Q: The target is the molecular chaperone HscB from Fistulifera solaris.

Target sequence: MYTKYQPFLSSMIRKRKIPAFTKCHRFFFTENAFRVFDLPLRFALDETALRNHYRQLMAQHHPDRSFGVSDDMASLITRSYDTLRYKHRRAMHLMELLGQAVDESSSGDLVGPEFLLEMMEAREEIERVVEDDQLRPLLDDNRRRMEDLAVELDQAVQNNDLETAKRLTARLQYLNRLEETIREKMDTID

Starting minibinder: MSKAEKILDEMDEKIDEWIEIFLEQLESMKSPGLKEGYIMMALPALQKKIDEYIDEVKEELEKL

Here is the predicted structure of the unmutated complex.
Amino acid sequence: MYTKYQPFLSSMIRKRKIPAFTKCHRFFFTENAFRVFDLPLRFALDETALRNHYRQLMAQHHPDRSFGVSDDMASLITRSYDTLRYKHRRAMHLMELLGQAVDESSSGDLVGPEFLLEMMEAREEIERVVEDDQLRPLLDDNRRRMEDLAVELDQAVQNNDLETAKRLTARLQYLNRLEETIREKMDTID
Amino acid sequence: MSKAEKILDEMDEKIDEWIEIFLEQLESMKSPGLKEGYIMMALPALQKKIDEYIDEVKEELEKL
């Protein structure tokens, strides 16, 4: 039906050049939240600067220039921000990128029996609390533990002590769950 | 110029415009991770848009 135009169409299609590097990107693409925010592969970061950068990136979308993937780009930015803003998620992601993925089902072995006992005792203390004003000091103490652990984790990664970094990452998961328990109880008493 | 040649010239210009938009957006991104994500998601969408437009042009030419 359109044979008389086919040779002309074929010539015009062949004139299009898409850069070769865009055709090869699939082999180099691994989702990396640090790369999305142009950050080095280290644990420590400025959380205020990260939030400001997130807001800036979310404000810069151009629907006319996105060929219908604006929502997918926003999801990438948001997902990457959520991964980096929470210390426990940042640590897991960093370990995965360093080839040291932490299996949550075996985290107990990584943290050791003394730490597990401490976590059990902390959960029992939280359960015994009956008033909100007794929960606030427990939450603050847990957050201090997470900050101390974050300093140690960043040092371990910087020193290439990945076995220690993996164990500290597992401990971060437990401390995050403890914080969630405290906050959930605060919501139920209120 | 024939009507067919004008239609094909317009197709060529429109496709070149879309490719230039894609490349300008890509260059405007500072973040390597955003560039990689945009290529992964927007390049297939651009290719689909071009293919669909070419099909529309073929139908237009058939009417001549």

A: Every structure and outcome here is a computed view of the interface, not a laboratory measurement.

Q: The binder's Pro32, at the start of helix 2, rests against target Arg35 and Asp38. Following p.Pro32Gln, how does binding compare with the starting design?

A: It is predicted to be worse, so proline stays. Glutamine only grazes those residues, suggesting that the rigid ring fits better or helps start the helix.

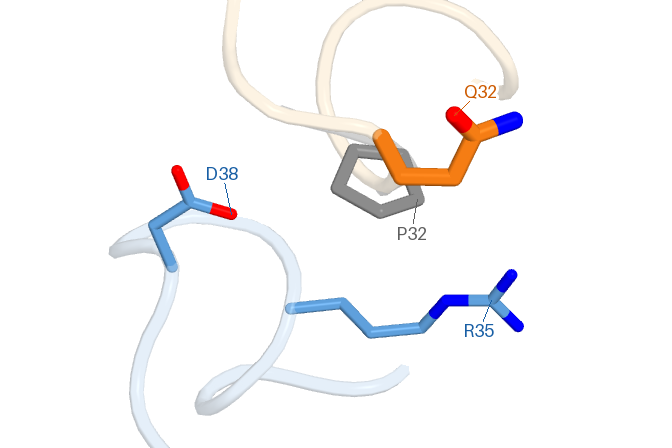
The p.Pro32Gln site, with the old side chain gray, the new one orange, and target Arg35 and Asp38 blue. Here and below, any dashes link polar atoms that lie close in one sampled model; the text goes by what most predictions agree on, which may be fewer bonds.

Q: Met29, in the binder's loop, just brushes target Met73. Is p.Met29Phe worth it?

A: Probably, yes. A gain in binding is predicted, and it carries forward. Phenylalanine packs against Met73, probably filling the space better. Binder Tyr38 and Ala42 also gain contact with target Val69, though Tyr38 loses its hydrogen bond to the target's Arg65 backbone.

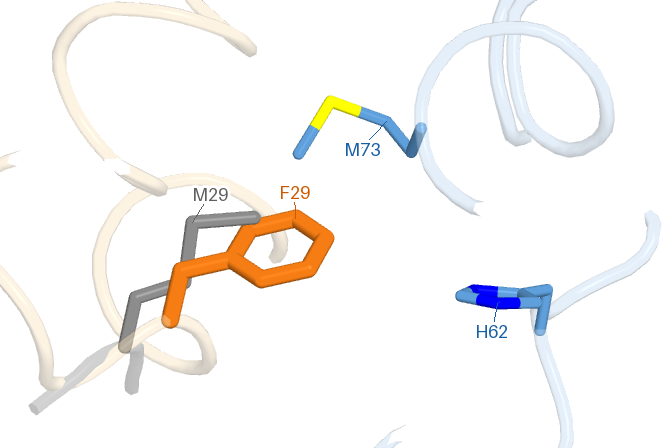
The p.Met29Phe site beside target His62 and Met73.

Q: Binder Gln47, in helix 2, has no steady partner. Does p.Gln47Tyr make the association less stable?

A: No, predicted stability is about the same, and glutamine stays. Tyrosine meets target Ile18 and hydrogen-bonds to the backbone of target Pro19, without evident benefit.

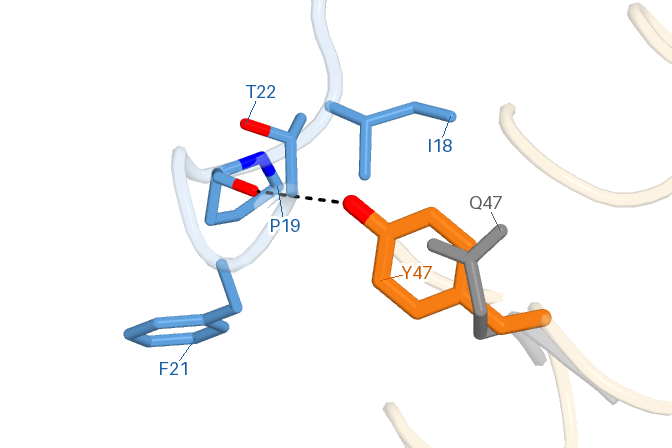
The p.Gln47Tyr site near target Ile18, Pro19, Phe21 and Thr22.

Q: The binder's loop residue Ser31 hydrogen-bonds to the target's Val36 backbone. Does p.Ser31Tyr damage the interface?

A: Yes, binding is expected to suffer, so serine stays. Tyrosine lies against target Val36, Phe37, Asp38 and Leu57, but that packing apparently cannot repay the lost hydrogen bond.

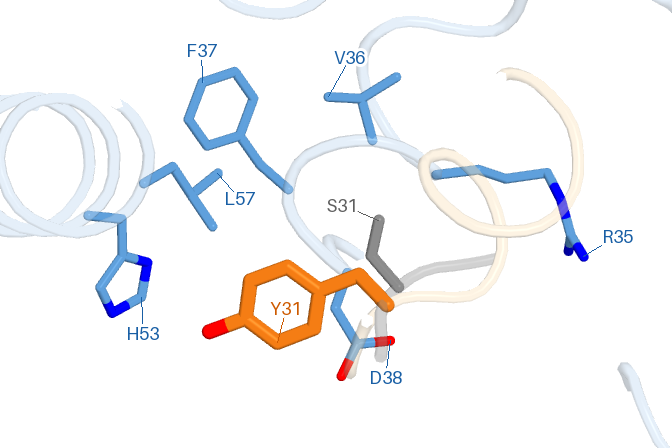
The p.Ser31Tyr site among target Val36, Phe37, Asp38 and Leu57.

Q: Binder Asp12, in helix 1, touches target Met12 and forms salt bridges with target Lys15 and Arg16. Imagine p.Asp12Trp: how would affinity compare?

A: Predicted affinity is roughly unchanged, and aspartate stays. The binder shifts, with tryptophan against target Met12 and Arg16, and binder Phe29 reaching target His62. New packing may offset the lost salt bridges.

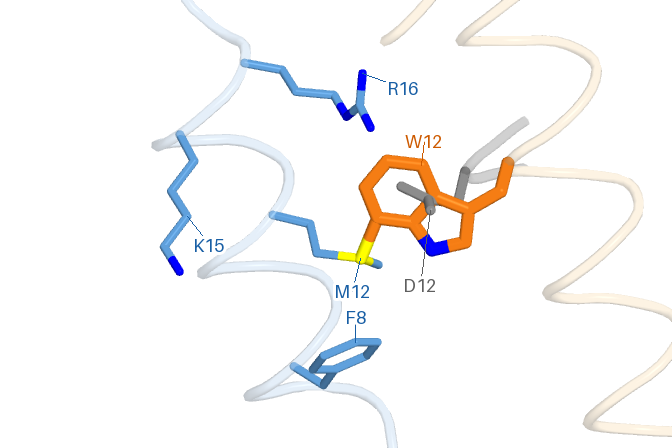
The p.Asp12Trp site near target Met12, Lys15 and Arg16.

Q: In binder helix 2, Leu46 contacts target Phe67, and Leu61 contacts target Tyr5. Would p.Leu46Tyr/p.Leu61Ile make binding worse or better?

A: Far worse, by prediction, so neither is kept. Tyrosine meets target Ser66 and Phe67 and hydrogen-bonds to the neighboring Arg65 backbone, while isoleucine finds no steady partner. The pose shifts, and binder Ile21 and Phe22 lose Phe67. Disturbed packing around that ring may be responsible, but neither replacement is isolated.

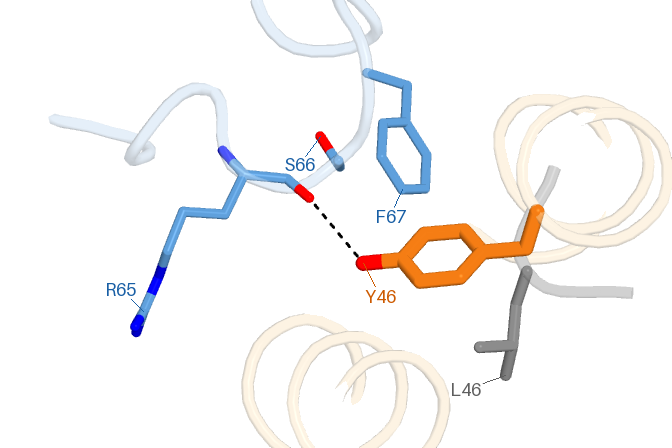
The p.Leu46Tyr site beside target Arg65, Ser66 and Phe67.

Q: Back at binder Pro32, against target Arg35 and Asp38, how does p.Pro32Leu compare with the best design so far?

A: It is predicted to bind worse and is dropped. Leucine only skims Arg35. Binder Tyr38 regains its bond to target Arg65, while binder Ala42 loses target Val69. With both polar and nonpolar substitutes falling short, proline's shape seems to matter.

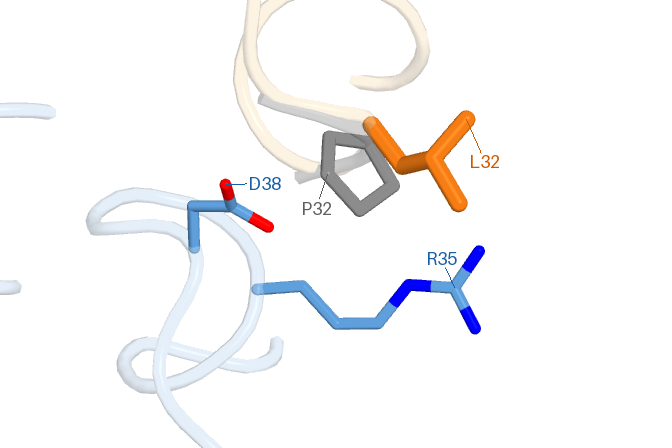
The p.Pro32Leu site beside target Arg35 and Asp38.

Q: In binder helix 2, Gly33 shares a backbone hydrogen bond with target Arg35, and Lys49 leans on target Phe67. Is p.Gly33Ala/p.Lys49Ile worthwhile?

A: Probably not. Binding is predicted to fall sharply, and both are discarded. No reliable pose emerges, so the new contacts are unknown. Even a methyl group might obstruct glycine's close backbone approach, though isoleucine could contribute.

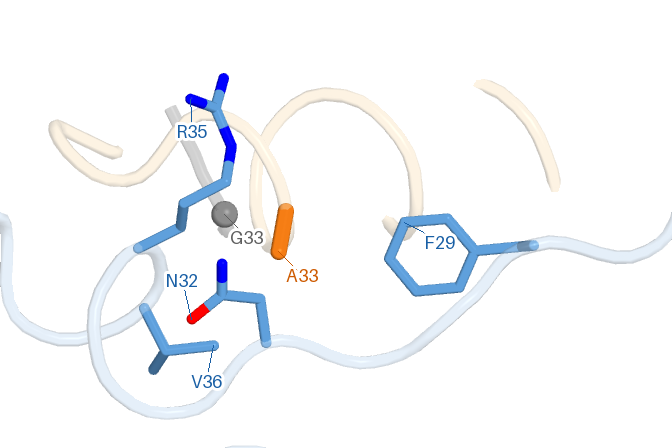
The p.Gly33Ala variant laid onto the earlier pose, near target Phe29, Asn32, Arg35 and Val36.

Q: Binder Gln25, in helix 1, grazes target Arg65. Does p.Gln25Ile/p.Gly33Val, which also changes the glycine bonded to target Arg35, destabilize the association?

A: Yes, it is predicted to be much less stable, and neither is kept. The pose is again uncertain. Losing glycine is the common thread, which suggests crowding without proving it.

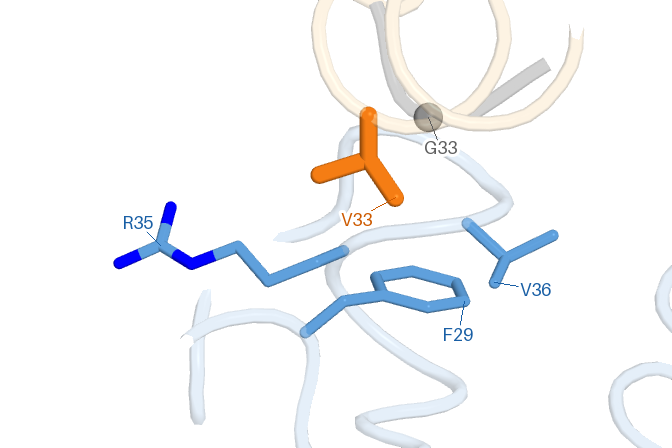
The p.Gly33Val site near target Phe29, Arg35 and Val36.

Q: Binder Asp16, in helix 1, forms a salt bridge with target Arg16. Does p.Asp16Glu harm the interface?

A: No, binding is expected to hold, though aspartate stays. The pose shifts and glutamate has no steady contact, so this salt bridge appears dispensable.

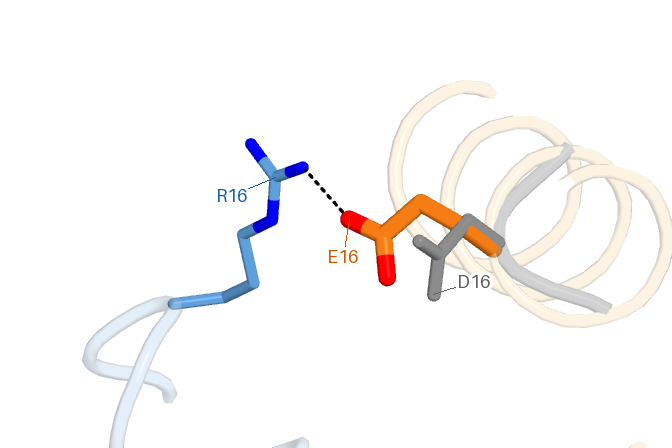
The p.Asp16Glu site near target Arg16, with the old binder laid onto the new pose.

Q: Binder Glu17, in helix 1, has no steady contact, while binder Ser31 bonds to the target's Val36 backbone. How would affinity compare with p.Glu17Asp/p.Ser31Lys?

A: Predicted affinity is far lower, so both are dropped. Aspartate also lacks a partner, and lysine lies against target Asp38 and His53 without the backbone bond. That loss is the likelier cause, although aspartate could also weaken the helix.

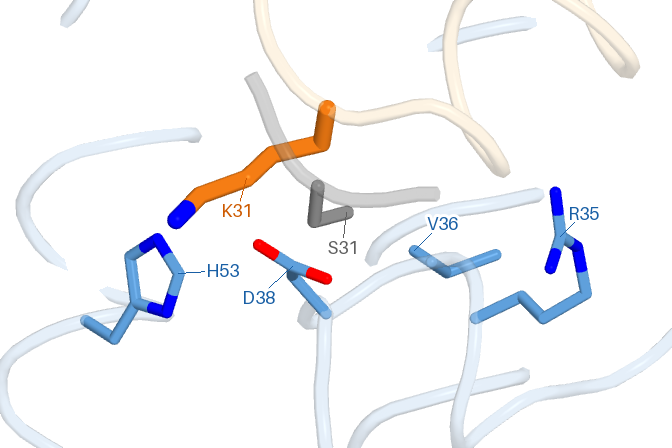
The p.Ser31Lys site among target Arg35, Val36, Asp38 and His53.

Q: Binder Leu34, in helix 2, nestles among target Val36, Leu57, Met73 and Ile77. Would p.Leu34Gln make binding worse or better?

A: Much worse in the prediction, so leucine stays. The binder cannot be placed with confidence. A polar amide probably suits this hydrophobic pocket poorly, since burying it costs hydrogen bonds to water.

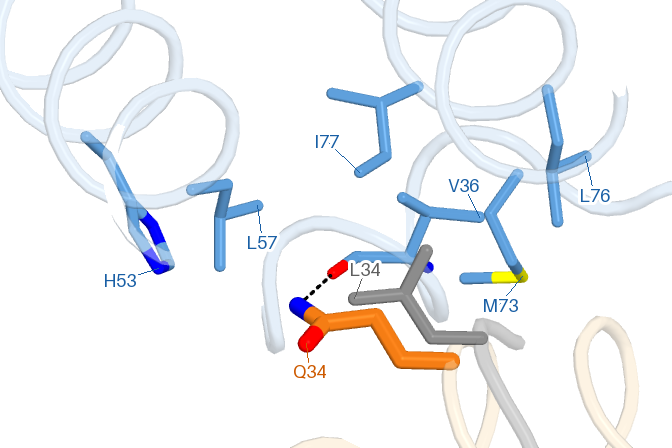
The p.Leu34Gln site among target Val36, Leu57, Met73 and Ile77.

Q: The binder's loop residue Phe29 rests on target Met73. Following p.Phe29Trp, how does binding compare with the best design so far?

A: It is predicted to be better, and tryptophan carries forward. The larger ring keeps Met73 and reaches target Ile77, plausibly covering more of the hydrophobic patch.

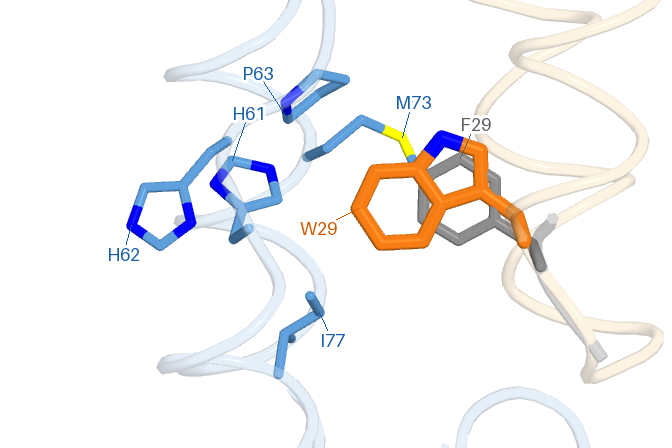
The p.Phe29Trp site near target His62, Met73 and Ile77.

Q: Binder Gln25 lightly touches target Pro63, Asp64, Arg65 and Phe67, while binder Pro32 sits against target Arg35 and Asp38. Is p.Gln25Leu/p.Pro32Glu worth it?

A: Probably not. A large fall in binding is predicted, and neither is kept. Leucine packs against Arg65 and Phe67, but glutamate scarcely reaches proline's partners. The binder shifts: its Ile19 loses target Arg16, its Trp29 loses target Ile77, and its Ser31 loses a bond to the target's Arg35 backbone. Earlier designs cast suspicion on removing proline, though leucine may contribute.

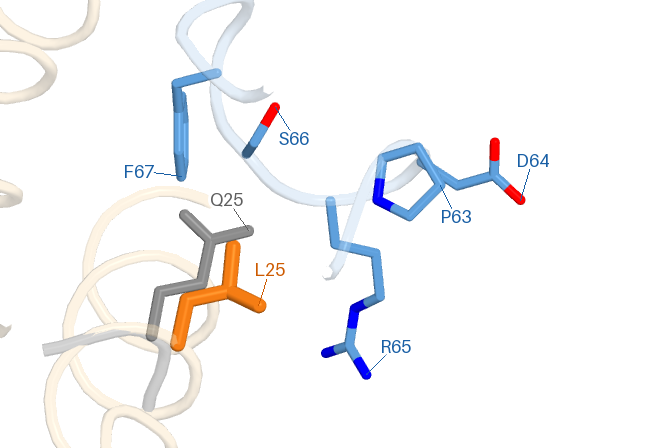
The p.Gln25Leu site beside target Pro63 through Phe67.

Q: Binder Gln47 still lacks a steady partner. With Trp29 in the binder, does p.Gln47Tyr make the association less stable?

A: No, computed stability is again about the same, and glutamine stays. Tyrosine contacts target Ile18, while binder Glu36 loses its packing against target Phe29. An aromatic ring seems to add little here.

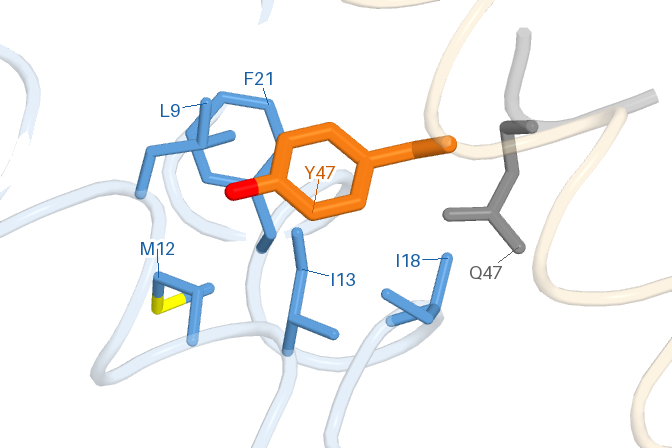
The p.Gln47Tyr site near target Met12, Ile13, Ile18 and Phe21.

Q: In binder helix 2, Met41 contacts target Val69, Asp72 and Leu76, and the binder's Ala45 grazes target Phe67. Does p.Met41Phe/p.Ala45Met damage the interface?

A: No, binding is expected to benefit, and both carry forward. Phenylalanine keeps the old partners and adds target Met73, while methionine settles against Phe67. Fuller hydrophobic packing probably outweighs a lost backbone hydrogen bond between binder Asp12 and target Arg16, but neither replacement can be credited alone.

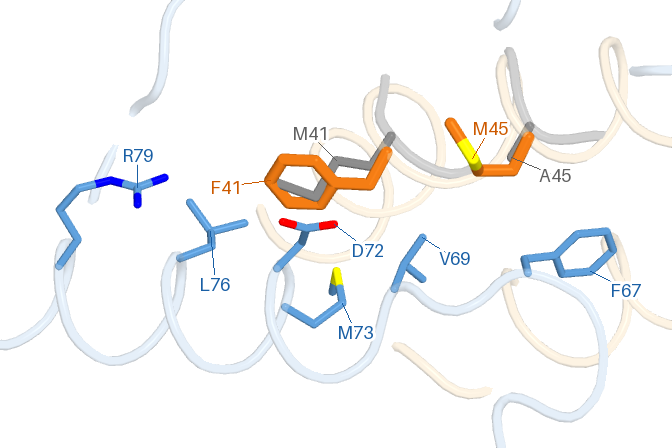
The p.Met41Phe/p.Ala45Met sites against target Phe67, Val69, Asp72, Met73 and Leu76.

Q: Binder Phe22, in helix 1, contacts target Phe67, and binder Leu61 now only brushes target Tyr5. Imagine p.Phe22Val/p.Leu61Asp: how would affinity compare?

A: Predicted affinity is lower, so both are dropped. Valine retains Phe67, while aspartate forms a salt bridge with target Lys4 and a hydrogen bond to Tyr5. The binder shifts and gains other contacts, but its Gln25 loses a bond to the target's Pro63 backbone and its Ala42 loses target Val69. These mixed changes do not clearly explain the decline.

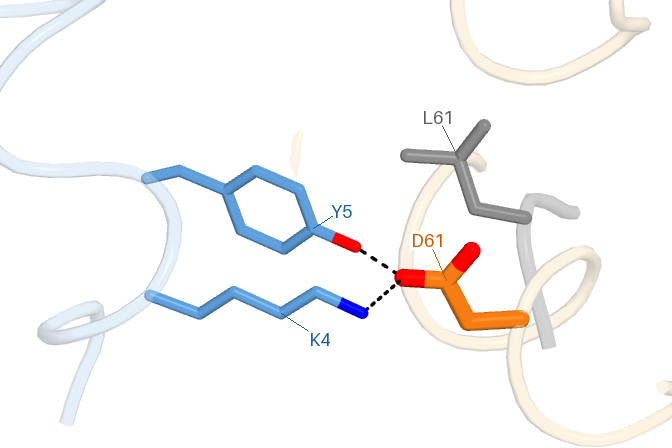
The p.Leu61Asp site near target Lys4 and Tyr5, with the old binder laid onto the new pose.

Q: Binder Ser31 bonds to the target backbone at Arg35 and Val36 and touches target Asp38. Binder Met40, in helix 2, contacts target Phe29. Would p.Ser31His/p.Met40Phe make binding worse or better?

A: Neither, by prediction, so they are not kept. Histidine lies against target Val36, Phe37, Asp38, His53 and Leu57, hydrogen-bonding to His53. The new phenylalanine keeps target Phe29, and binder Ala42 loses target Phe67. Histidine's bond may make up for serine's, or phenylalanine may mask a cost.

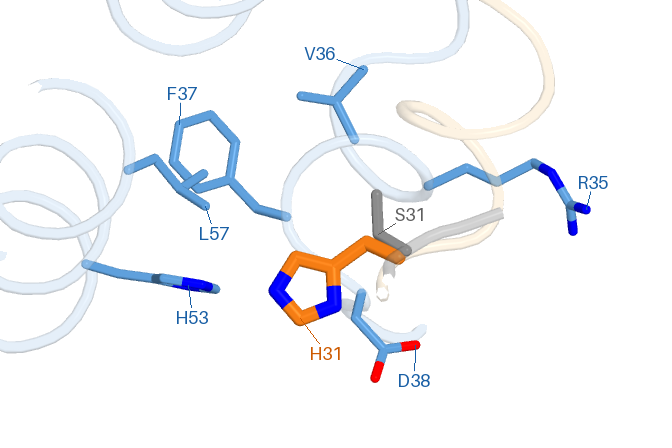
The p.Ser31His site among target Val36, Phe37, Asp38, His53 and Leu57.

Q: Which design is best overall?

A: The one carrying p.Met29Trp/p.Met41Phe/p.Ala45Met relative to the start. Its predicted binding is far better, and its interface is modelled with confidence.

Its sequence: MSKAEKILDEMDEKIDEWIEIFLEQLESWKSPGLKEGYIMFALPMLQKKIDEYIDEVKEELEKL

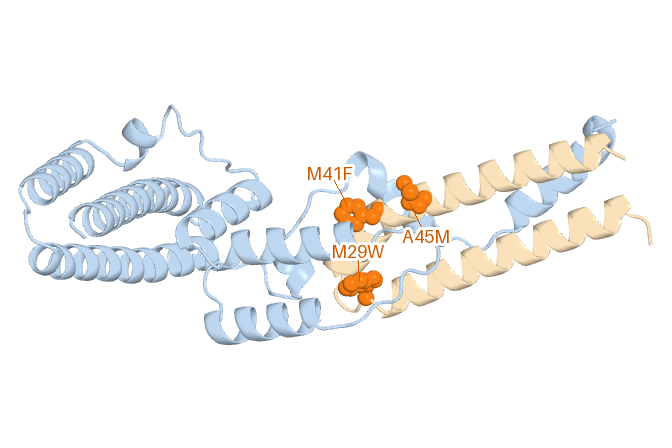
The whole complex, with the target pale blue, the binder pale orange, and p.Met29Trp/p.Met41Phe/p.Ala45Met as orange spheres.

Q: What does this target want from a binder?

A: The predictions favor generous hydrophobic coverage of target Phe67, Val69, Met73 and Ile77. On the binder, that means a large aromatic at position 29, preferably tryptophan, and Phe41 together with Met45. Binder Ile21, Phe22 and Leu46 complete the nonpolar surroundings of target Phe67.

They also favor preserving the binder's turn into helix 2: Ser31 for hydrogen bonding, Pro32 for shape, probably Gly33 for close backbone approach, and Leu34 for the hydrophobic pocket. They argue against a polar residue at 34, replacing the proline or glycine, and giving up hydrogen bonding at 31 for bulk alone. Salt bridges to target Arg16 appear individually expendable, and extra contacts from binder position 47 bring no predicted gain.